The target was 11-beta-hydroxysteroid dehydrogenase-like 2 from Eumeta variegata.

Target sequence: MSFTNKVVIVTGSSSGIGASTAILFAREGAKVTITGRNVEKLNKVEKEIDKLTGNKPLAIVADISKEDDAIGIVNKTVSHFGKLDVLVNNAGVVSYRGIFDSDYLTEFDRIMSTNLRAAATMTYAAMPHLVTTRAT

Starting antibody Fv, numbered sequentially along each chain: VH: EVQLEQSGAELMKPGASVKISCKATGYNFLKDYMEWIKQRPGHSLEWIGEIFPGNGKTYYNEKVKGKVTFTADASSNTAYMQLSSLTSEDSAVYYCARNERKIFYWGQGTTLTVSS VL: DIELTQSPATLSVTPGDSVSLSCRASQSVIDLLHWYQQKSHESPRLLIKYASQLMSGIPSRFSGSGSGTDFTLSINSVETEDFGVYFCQQGLLSPYTFGGGTKLDIK

Computed backbone of the complex, before any changes:
């Protein structure tokens, strides 16, 4: 499948599955925004996409749990590439709580609520631009 | 056509330093990363790191940090790898390779022997 | 680091046999998996790029398949010139890594 000239944001793309997803989109011709909190890891993914495709992705150091950062990712993407076609909500926080910790379920609930809010914020910010792209 | 010609075999004593060269022709030397790979006798290949000759930026495998230094000379289209404080574990064949869109194009290799 | 596990370590065959060599990655490398042949005292020779794309000048008896984590190099009707060691290599993320190799020997 080809994503030639599609603009894609992949959140949590400085490592792991998110990095692989961003690389796959870039290989399929997408203009990709990558994001993450760790500058060094993000720069590594940027380098690998540039090596693979000859085109640098847009790399944005951000913490999507912060509303302004999440909105900023979308705004910077649209400013840089002129549109937004796809949002991949991959980012999330994790907790190293064991089943025997007294706060296991409380921490689980906090993490799930935070991850959903970040995804909802990203989706809310992206929606006007996704709708505009589809209309054209 | 792409050609990577490496400097000749080296016989060195422990504690010395050596500089291996890799001369590139047939492509734009400044636009592709140059990779360095080590192969000890009877072992598989191990990525040492890379340099981007266009800006001189280097990236090293953490396992060799402090052992190896990469440089590049744009005027001669030549990349260099310097190994310091040589030990017998540094005895290997060392390859340079052009990285084009994640495909390696290899030099002929440089054999380094470190012995007392 | 992405580990590549090759099997078998050694494969003893008679010319004319068909063989398959396995490479398994510890995480998905998409199709960024390449196959090399190395003969004694030579640099690695690239056979297959991007899992399945045969390099120019490589005999059509070589083929590659797979994606994600499981990859196969196949040789239809092995010839005497095919004996040597075969390595897989991932190009997804640095540090780029190589499999331990499969030695293809004469039976």
């Amino acid at each position: 499948m080809s994503f030639t000239n599609k603009v894609v944001i992949v959140t949590g793309s400085s490592s792991g599955i998110g990095a692989s997803t961003a690389i796959l989109f870039a290989r399929e011709g997408a203009k990709v925004t990558i994001t993450g909190r760790n500058v060094e890891k993000l720069n590594k993914v940027e380098k690998e996409i540039d090596k693979l495709t000859g085109n640098k992705p847009l790399a944005i150091v951000a913490d999507i749990s912060k509303e302004d950062d999440a909105i900023g990712i979308v705004n910077k993407t649209v400013s840089h590439f002129g549109k937004l076609d796809v949002l991949v909500n991959n980012a999330g926080v994790v907790s190293y709580r064991g089943i025997f910790d007294s706060d296991y379920l409380t921490e689980f609930d906090r993490i799930m609520s935070t991850n959903l809010r970040a995804a909802a914020t990203m989706t809310y910010a992206a929606m006007p631009h996704l709708v505009t792209t589809r209309a054209t | 056509e792409v050609q990577l010609e490496q400097s000749g075999a080296e016989l060195m004593k422990p504690g010395a330093s050596v500089k291996i060269s890799c001369k590139a022709t047939g492509y734009n030397f400044l636009k592709d990363y140059m990779e360095w790979i080590k192969q000890r006798p009877g072992h598989s290949l191990e990525w040492i790191g890379e340099i981007f000759p266009g800006n001189g930026k280097t990236y090293y495998n953490e396992k060799v940090k402090g052992k190896v230094t990469f440089t590049a000379d744009a005027s001669s289209n030549t990349a260099y790898m310097q190994l310091s404080s040589l030990t017998s574990e540094d005895s290997a064949v060392y390859y340079c390779a052009r990285n084009e869109r994640k495909i390696f194009y290899w030099g002929q290799g440089t054999t380094l022997t470190v012995s007392s | 680091d992405i580990e590549l596990t090759q099997s078998p370590a050694t494969l003893s065959v008679t010319p004319g046999d068909s063989v398959s060599l396995s490479c398994r990655a510890s995480q998905s490398v998409i199709d960024l998996l390449h196959w090399y042949q190395q003969k004694s005292h030579e640099s690695p020779r690239l056979l297959i790029k991007y899992a399945s794309q045969l390099m120019s000048g490589i005999p059509s008896r070589f083929s590659g398949s797979g994606s994600g984590t499981d990859f196969t190099l196949s040789i239809n009707s092995v010839e005497t010139e095919d004996f040597g060691v075969y390595f897989c290599q991932q190009g997804l993320l640095s540090p780029y890594t190589f499999g331990g190799g499969t030695k293809l020997d004469i039976k």

All structures and binding outcomes here are computed predictions, untested by experiment.

The first round, light-chain I30P+Y50A, came out behind the starting design in the prediction. In CDR-L1, proline kept the isoleucine's contact with target L24 and added S20. In CDR-L2, the tyrosine had rested against target R27, whereas alanine made no lasting contact. Either the missing ring or proline's constraint on the loop may have been responsible.

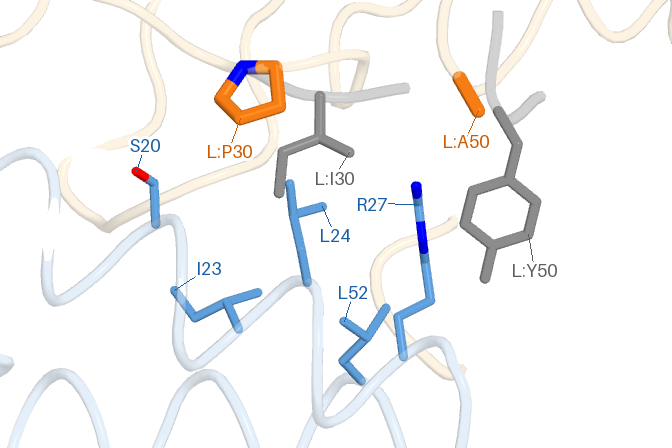
Light-chain I30P+Y50A near target S20, L24 and R27, with old side chains gray, new ones orange and target residues blue. In every panel, a dashed line is a polar contact in that particular model; the text follows the consensus of the predictions, so the two can differ.

Round two combined heavy-chain Y33G with light-chain D31T, and predicted affinity fell sharply. The tyrosine, in CDR-H1, had lain against target K47 and K51, and the aspartate had formed a salt bridge with target R27. The variant could not be placed reliably on the target. Glycine lacks the packing surface and threonine the charge, so either loss could have mattered.

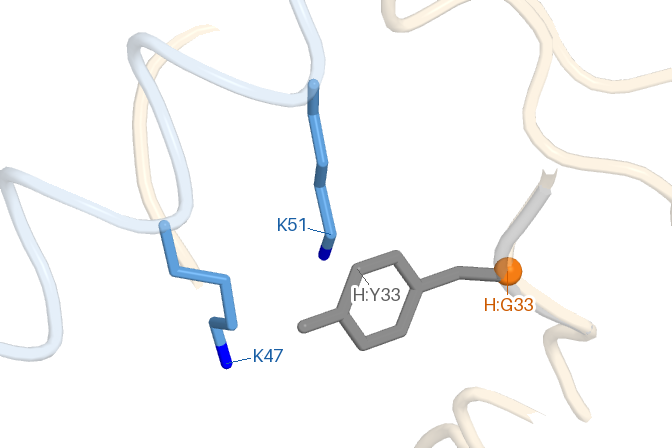
Heavy-chain Y33G, overlaid on the parent pose beside target K47 and K51.

Heavy-chain R101W + light-chain L32F, in round three, was predicted to be severely damaging. The CDR-H3 arginine had only grazed target K51, L52 and T53, while the leucine had made a hydrophobic contact with target L52. The aromatic rings may have crowded this end of the helix, but no dependable binding geometry emerged to show it.

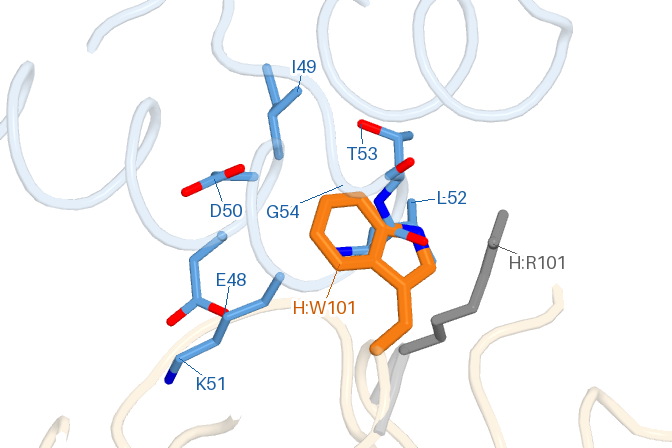
Heavy-chain R101W, overlaid on the parent pose near target K51, L52 and T53.

In round four, heavy-chain Y33F + light-chain L92I left predicted affinity about the same. Phenylalanine still covered target K47 and K51, suggesting that the tyrosine hydroxyl was dispensable. In CDR-L3, isoleucine retained the contact with target I23 and also reached S20. The starting design remained the parent sequence.

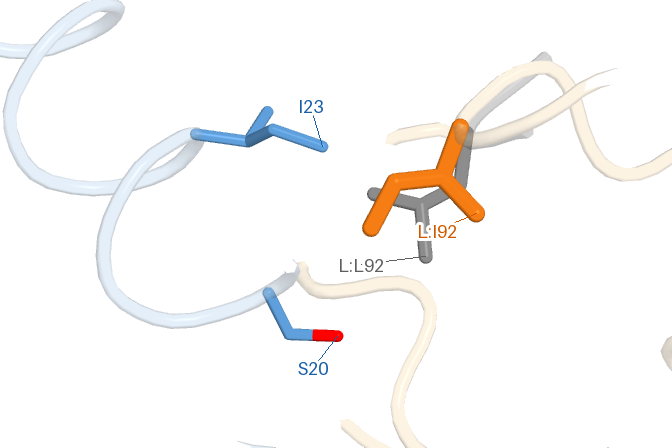
Light-chain L92I beside target S20 and I23.

The single substitution of round five, light-chain I30F, weakened the modelled interaction. Like proline earlier, phenylalanine touched target S20 as well as L24, so the contacts did not explain the decline. Isoleucine's branched shape may simply have fitted this surface better.

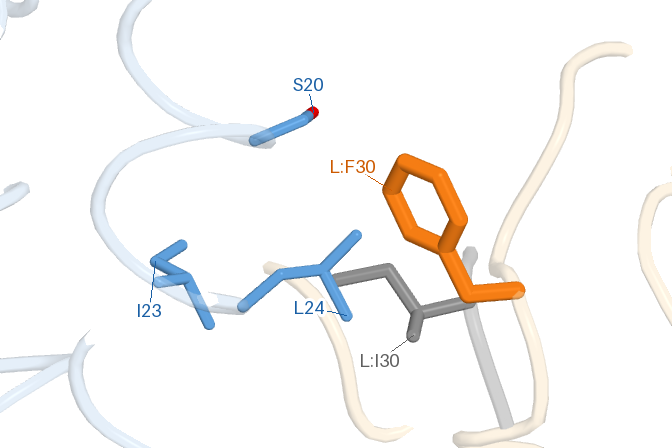
Light-chain I30F with target S20, I23 and L24.

Round six introduced light-chain S94D, and predicted affinity rose. The CDR-L3 serine had made backbone hydrogen bonds with target K44 and E48, and a further hydrogen bond to E48. Aspartate kept the backbone bond with E48 and lay against target K44 and K47, forming salt bridges with both. Pairing with these lysines apparently outweighed the nearby negative charge of E48 and the loss of contact between heavy-chain Y33 and target K47. This variant became the parent sequence.

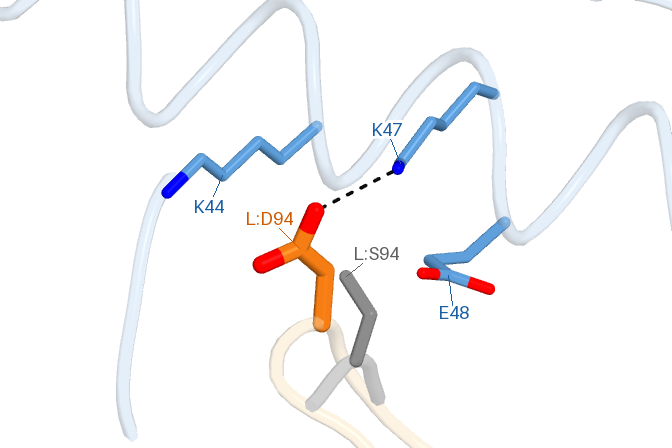
Light-chain S94D among target K44, K47 and E48.

Light-chain L92F, tested in round seven, was predicted to be tolerated, without clear gain. The ring added target S20 to the existing contact with I23, while neighboring light-chain L93 exchanged target I23 for V45 and E48. Packing seemed to have been redistributed to little net effect, and the substitution was not retained.

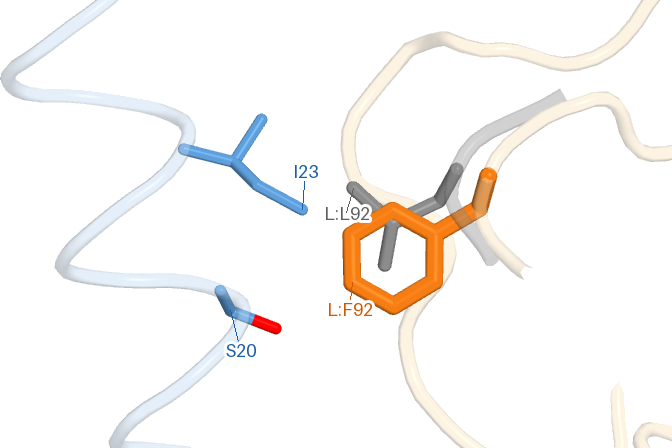
Light-chain L92F against target S20 and I23.

With heavy-chain Y33V+E50D in round eight, the modelled interaction became far weaker. The tyrosine had contacted target K51, and the CDR-H2 glutamate had formed salt bridges with target K47 and K51. No trustworthy pose was found for the variant. Aspartate preserves charge but is a methylene shorter, so lost reach was a possible cause, as was the removal of the ring.

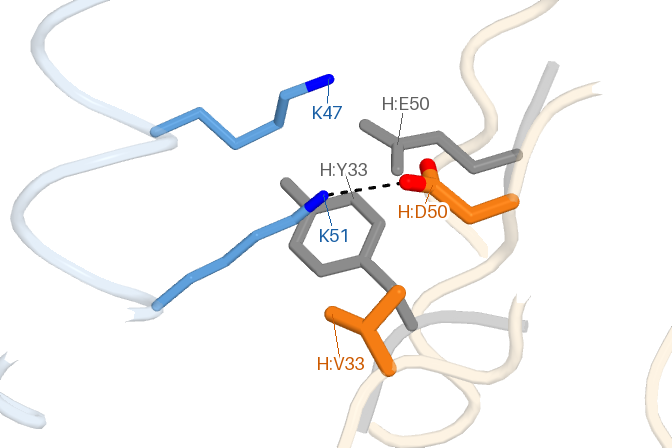
Heavy-chain Y33V+E50D with target K47 and K51.

Round nine, light-chain G91S+D94Y, came out far behind in the prediction. The glycine had scarcely reached target E48, and serine found no stable partner. Tyrosine lay against target K44 and E48 and hydrogen-bonded to K51, but could not replace the aspartate's salt bridges. The bridges from heavy-chain E35 to target K51 and from heavy-chain E50 to target K47 also disappeared, suggesting a wider disruption of charge pairing.

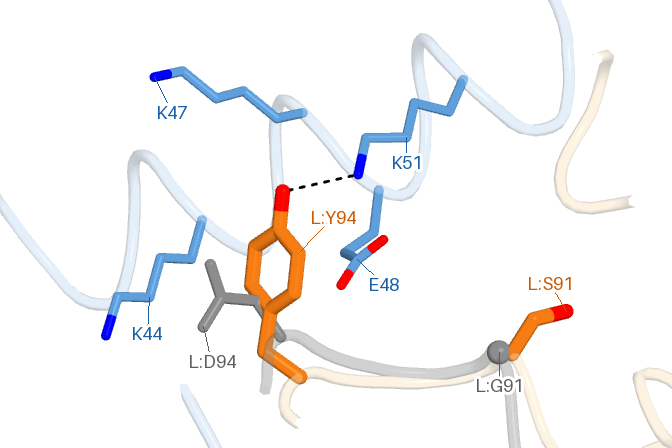
Light-chain G91S+D94Y near target K44, K47, E48 and K51.

Heavy-chain E35Y+R101K lowered predicted affinity in round ten. Tyrosine replaced the glutamate's salt bridge to target K51 with packing alone. The arginine had by now formed a hydrogen bond to the backbone of target T53, whereas lysine only brushed K51 and L52. Either lost polar interaction could have contributed, as could accompanying shifts in packing elsewhere.

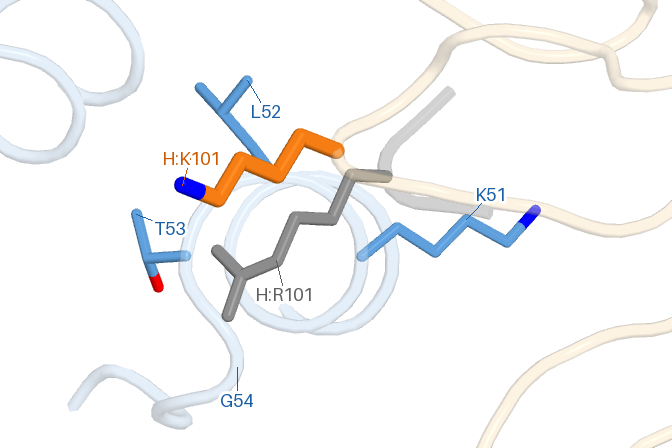
Heavy-chain R101K beside target K51, L52, T53 and G54.

In round eleven, light-chain G91I+L92F was predicted to be advantageous, and both substitutions entered the parent sequence. Phenylalanine again covered target S20 and I23. Since it had been neutral alone, the gain appeared to require G91I, by itself or together with the ring. Yet isoleucine, like glycine, hardly touched target E48, so its effect was probably indirect. Consistent with this, heavy-chain K102 gained contact with target K51, light-chain I30 with target S20, and light-chain Y50 with target L52, although light-chain L93 left target I23.

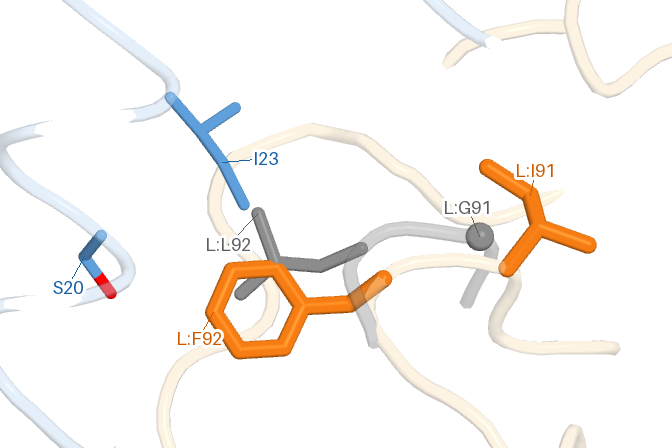
Light-chain G91I+L92F with target S20 and I23.

Round twelve brought light-chain Y50F+Y96W, and predicted affinity fell steeply. Phenylalanine preserved the contact with target L52. Tryptophan, in CDR-L3, pressed against target E48 and K51 without the hydrogen bonds that tyrosine had made to both. Light-chain D94 also lost its packing against target K47 and its backbone bond with E48. These changes made Y96W the likelier cause, though it was not tested alone.

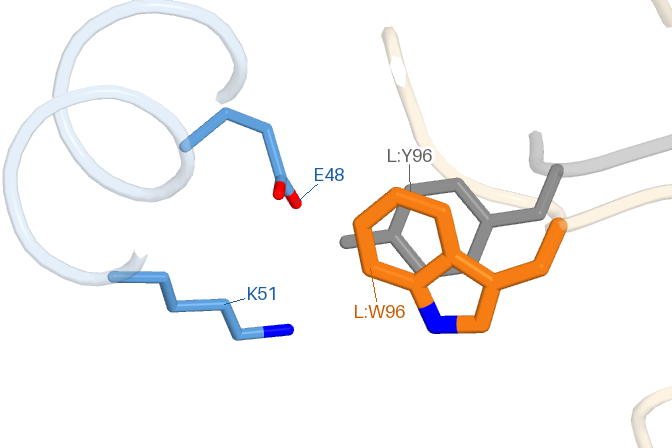
Light-chain Y96W beside target E48 and K51.

Heavy-chain D32S+K102L finished roughly level with the parent sequence in the prediction for round thirteen and was not kept. Neither aspartate nor serine at heavy-chain position 32 engaged the target consistently. In CDR-H3, leucine maintained the lysine's contacts with target K51 and L52 but gave up its salt bridge to E48. A new hydrogen bond from heavy-chain R101 to the backbone of target L52 may have offered some compensation.

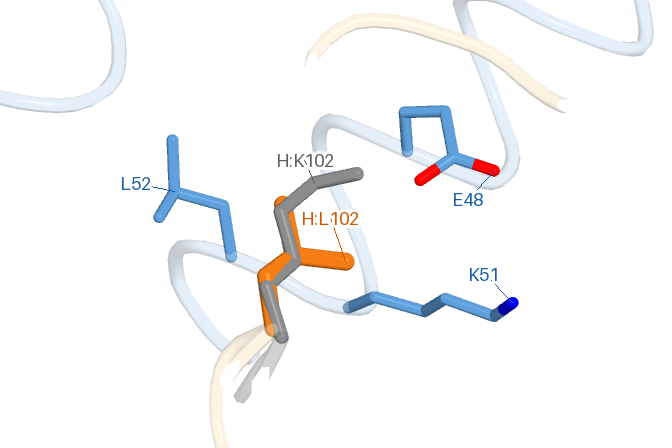
Heavy-chain K102L near target E48, K51 and L52.

Round fourteen paired heavy-chain N99D with light-chain Y50F, and the modelled interaction grew stronger. The CDR-H3 asparagine had only skimmed target K51, whereas aspartate settled against it in a salt bridge, joining heavy-chain E35 and E50 around that lysine. Phenylalanine kept the contact with target L52, and heavy-chain Y33 and E50 gained packing against target K47. The added charge pair was the more plausible explanation, although neither substitution was isolated. Both were carried forward.

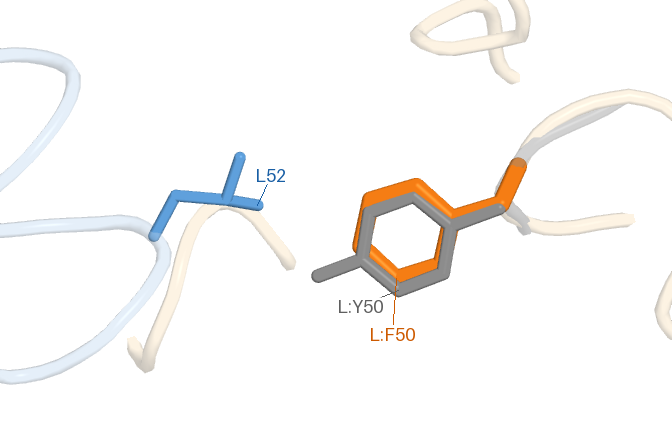
Light-chain Y50F against target L52.

Tested alone in round fifteen, heavy-chain K102L left predicted affinity essentially unchanged. Leucine again kept target K51 and L52 and lost E48, suggesting that the lysine's salt bridge brought little net benefit. Light-chain D94 shed both its backbone bond with target E48 and its unfavorable proximity to that residue's charge, changes that may have offset each other. The parent sequence stood.

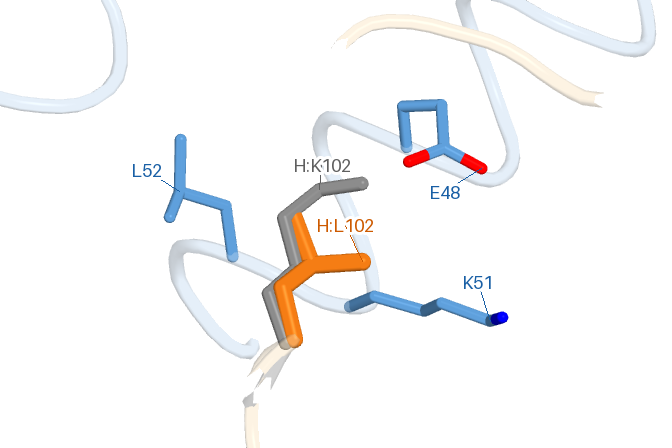
Heavy-chain K102L with target E48, K51 and L52.

Heavy-chain Y33W+K102L, in round sixteen, was predicted to be tolerated but no better, and was not adopted. Leucine behaved as before, while tryptophan took over the tyrosine's contacts with target K47 and K51. A broad aromatic face can lie along the hydrocarbon part of a lysine, which may explain why different rings were accommodated here.

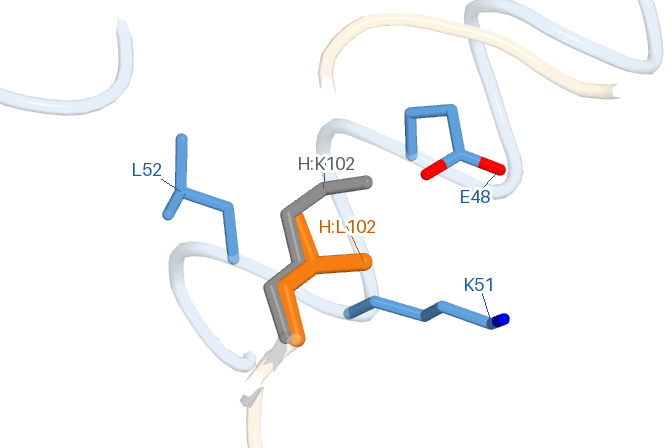
Heavy-chain K102L alongside target E48, K51 and L52.

In round seventeen, heavy-chain E50P + light-chain I30S made the modelled interaction much weaker, and the variant had no reliable placement. Proline removed the carboxylate that had paired with target K47 and K51, and serine removed the hydrophobic side chain that had covered target S20, I23 and L24. Their separate effects could not be distinguished.

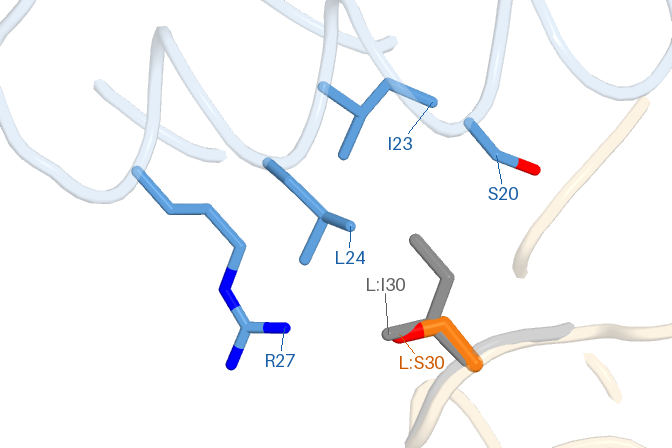
Light-chain I30S, overlaid on the parent pose near target S20, I23, L24 and R27.

The best design came from round fourteen and stood far ahead of the start in the prediction, with a confidently modelled interface. It carried heavy-chain N99D and light-chain Y50F+G91I+L92F+S94D.

Final sequence: VH: EVQLEQSGAELMKPGASVKISCKATGYNFLKDYMEWIKQRPGHSLEWIGEIFPGNGKTYYNEKVKGKVTFTADASSNTAYMQLSSLTSEDSAVYYCARDERKIFYWGQGTTLTVSS VL: DIELTQSPATLSVTPGDSVSLSCRASQSVIDLLHWYQQKSHESPRLLIKFASQLMSGIPSRFSGSGSGTDFTLSINSVETEDFGVYFCQQIFLDPYTFGGGTKLDIK

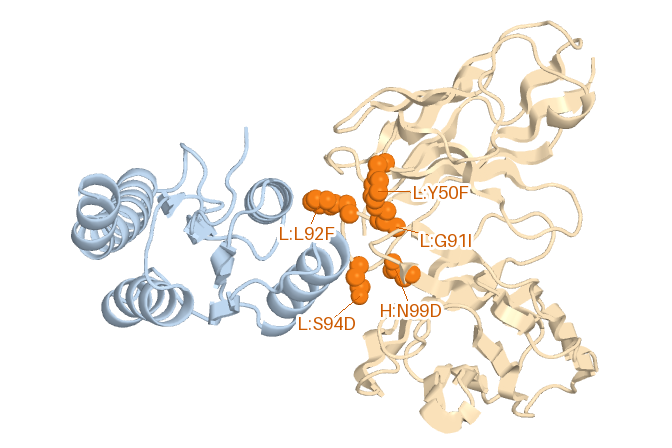
The whole final complex, with the target pale blue, the binder pale orange and side chains that differ from the start as orange spheres.

Above all, the predictions favored acidic side chains around the target's helical lysines: light-chain D94 for K44 and K47, heavy-chain E50 for K47 and K51, and heavy-chain E35 and D99 for K51. They supported an aromatic ring at heavy-chain position 33 and a tyrosine at light-chain position 96, hydrogen-bonded to target E48 and K51. Light-chain D31 supplied another negative charge opposite target R27.

Hydrophobic light-chain residues completed the favored interface, with I30 and F92 on the target's S20, I23 and L24 patch, L32 and F50 on target L52, and I91 probably acting indirectly. Heavy-chain position 102 accepted either lysine or leucine. The predictions argued against phenylalanine at light-chain position 30. With less certainty, because the substitutions came in pairs, they also discouraged removing or shortening the interface acids, trimming the heavy-chain ring at position 33, and placing bulkier aromatics at light-chain positions 32 and 96 or heavy-chain position 101.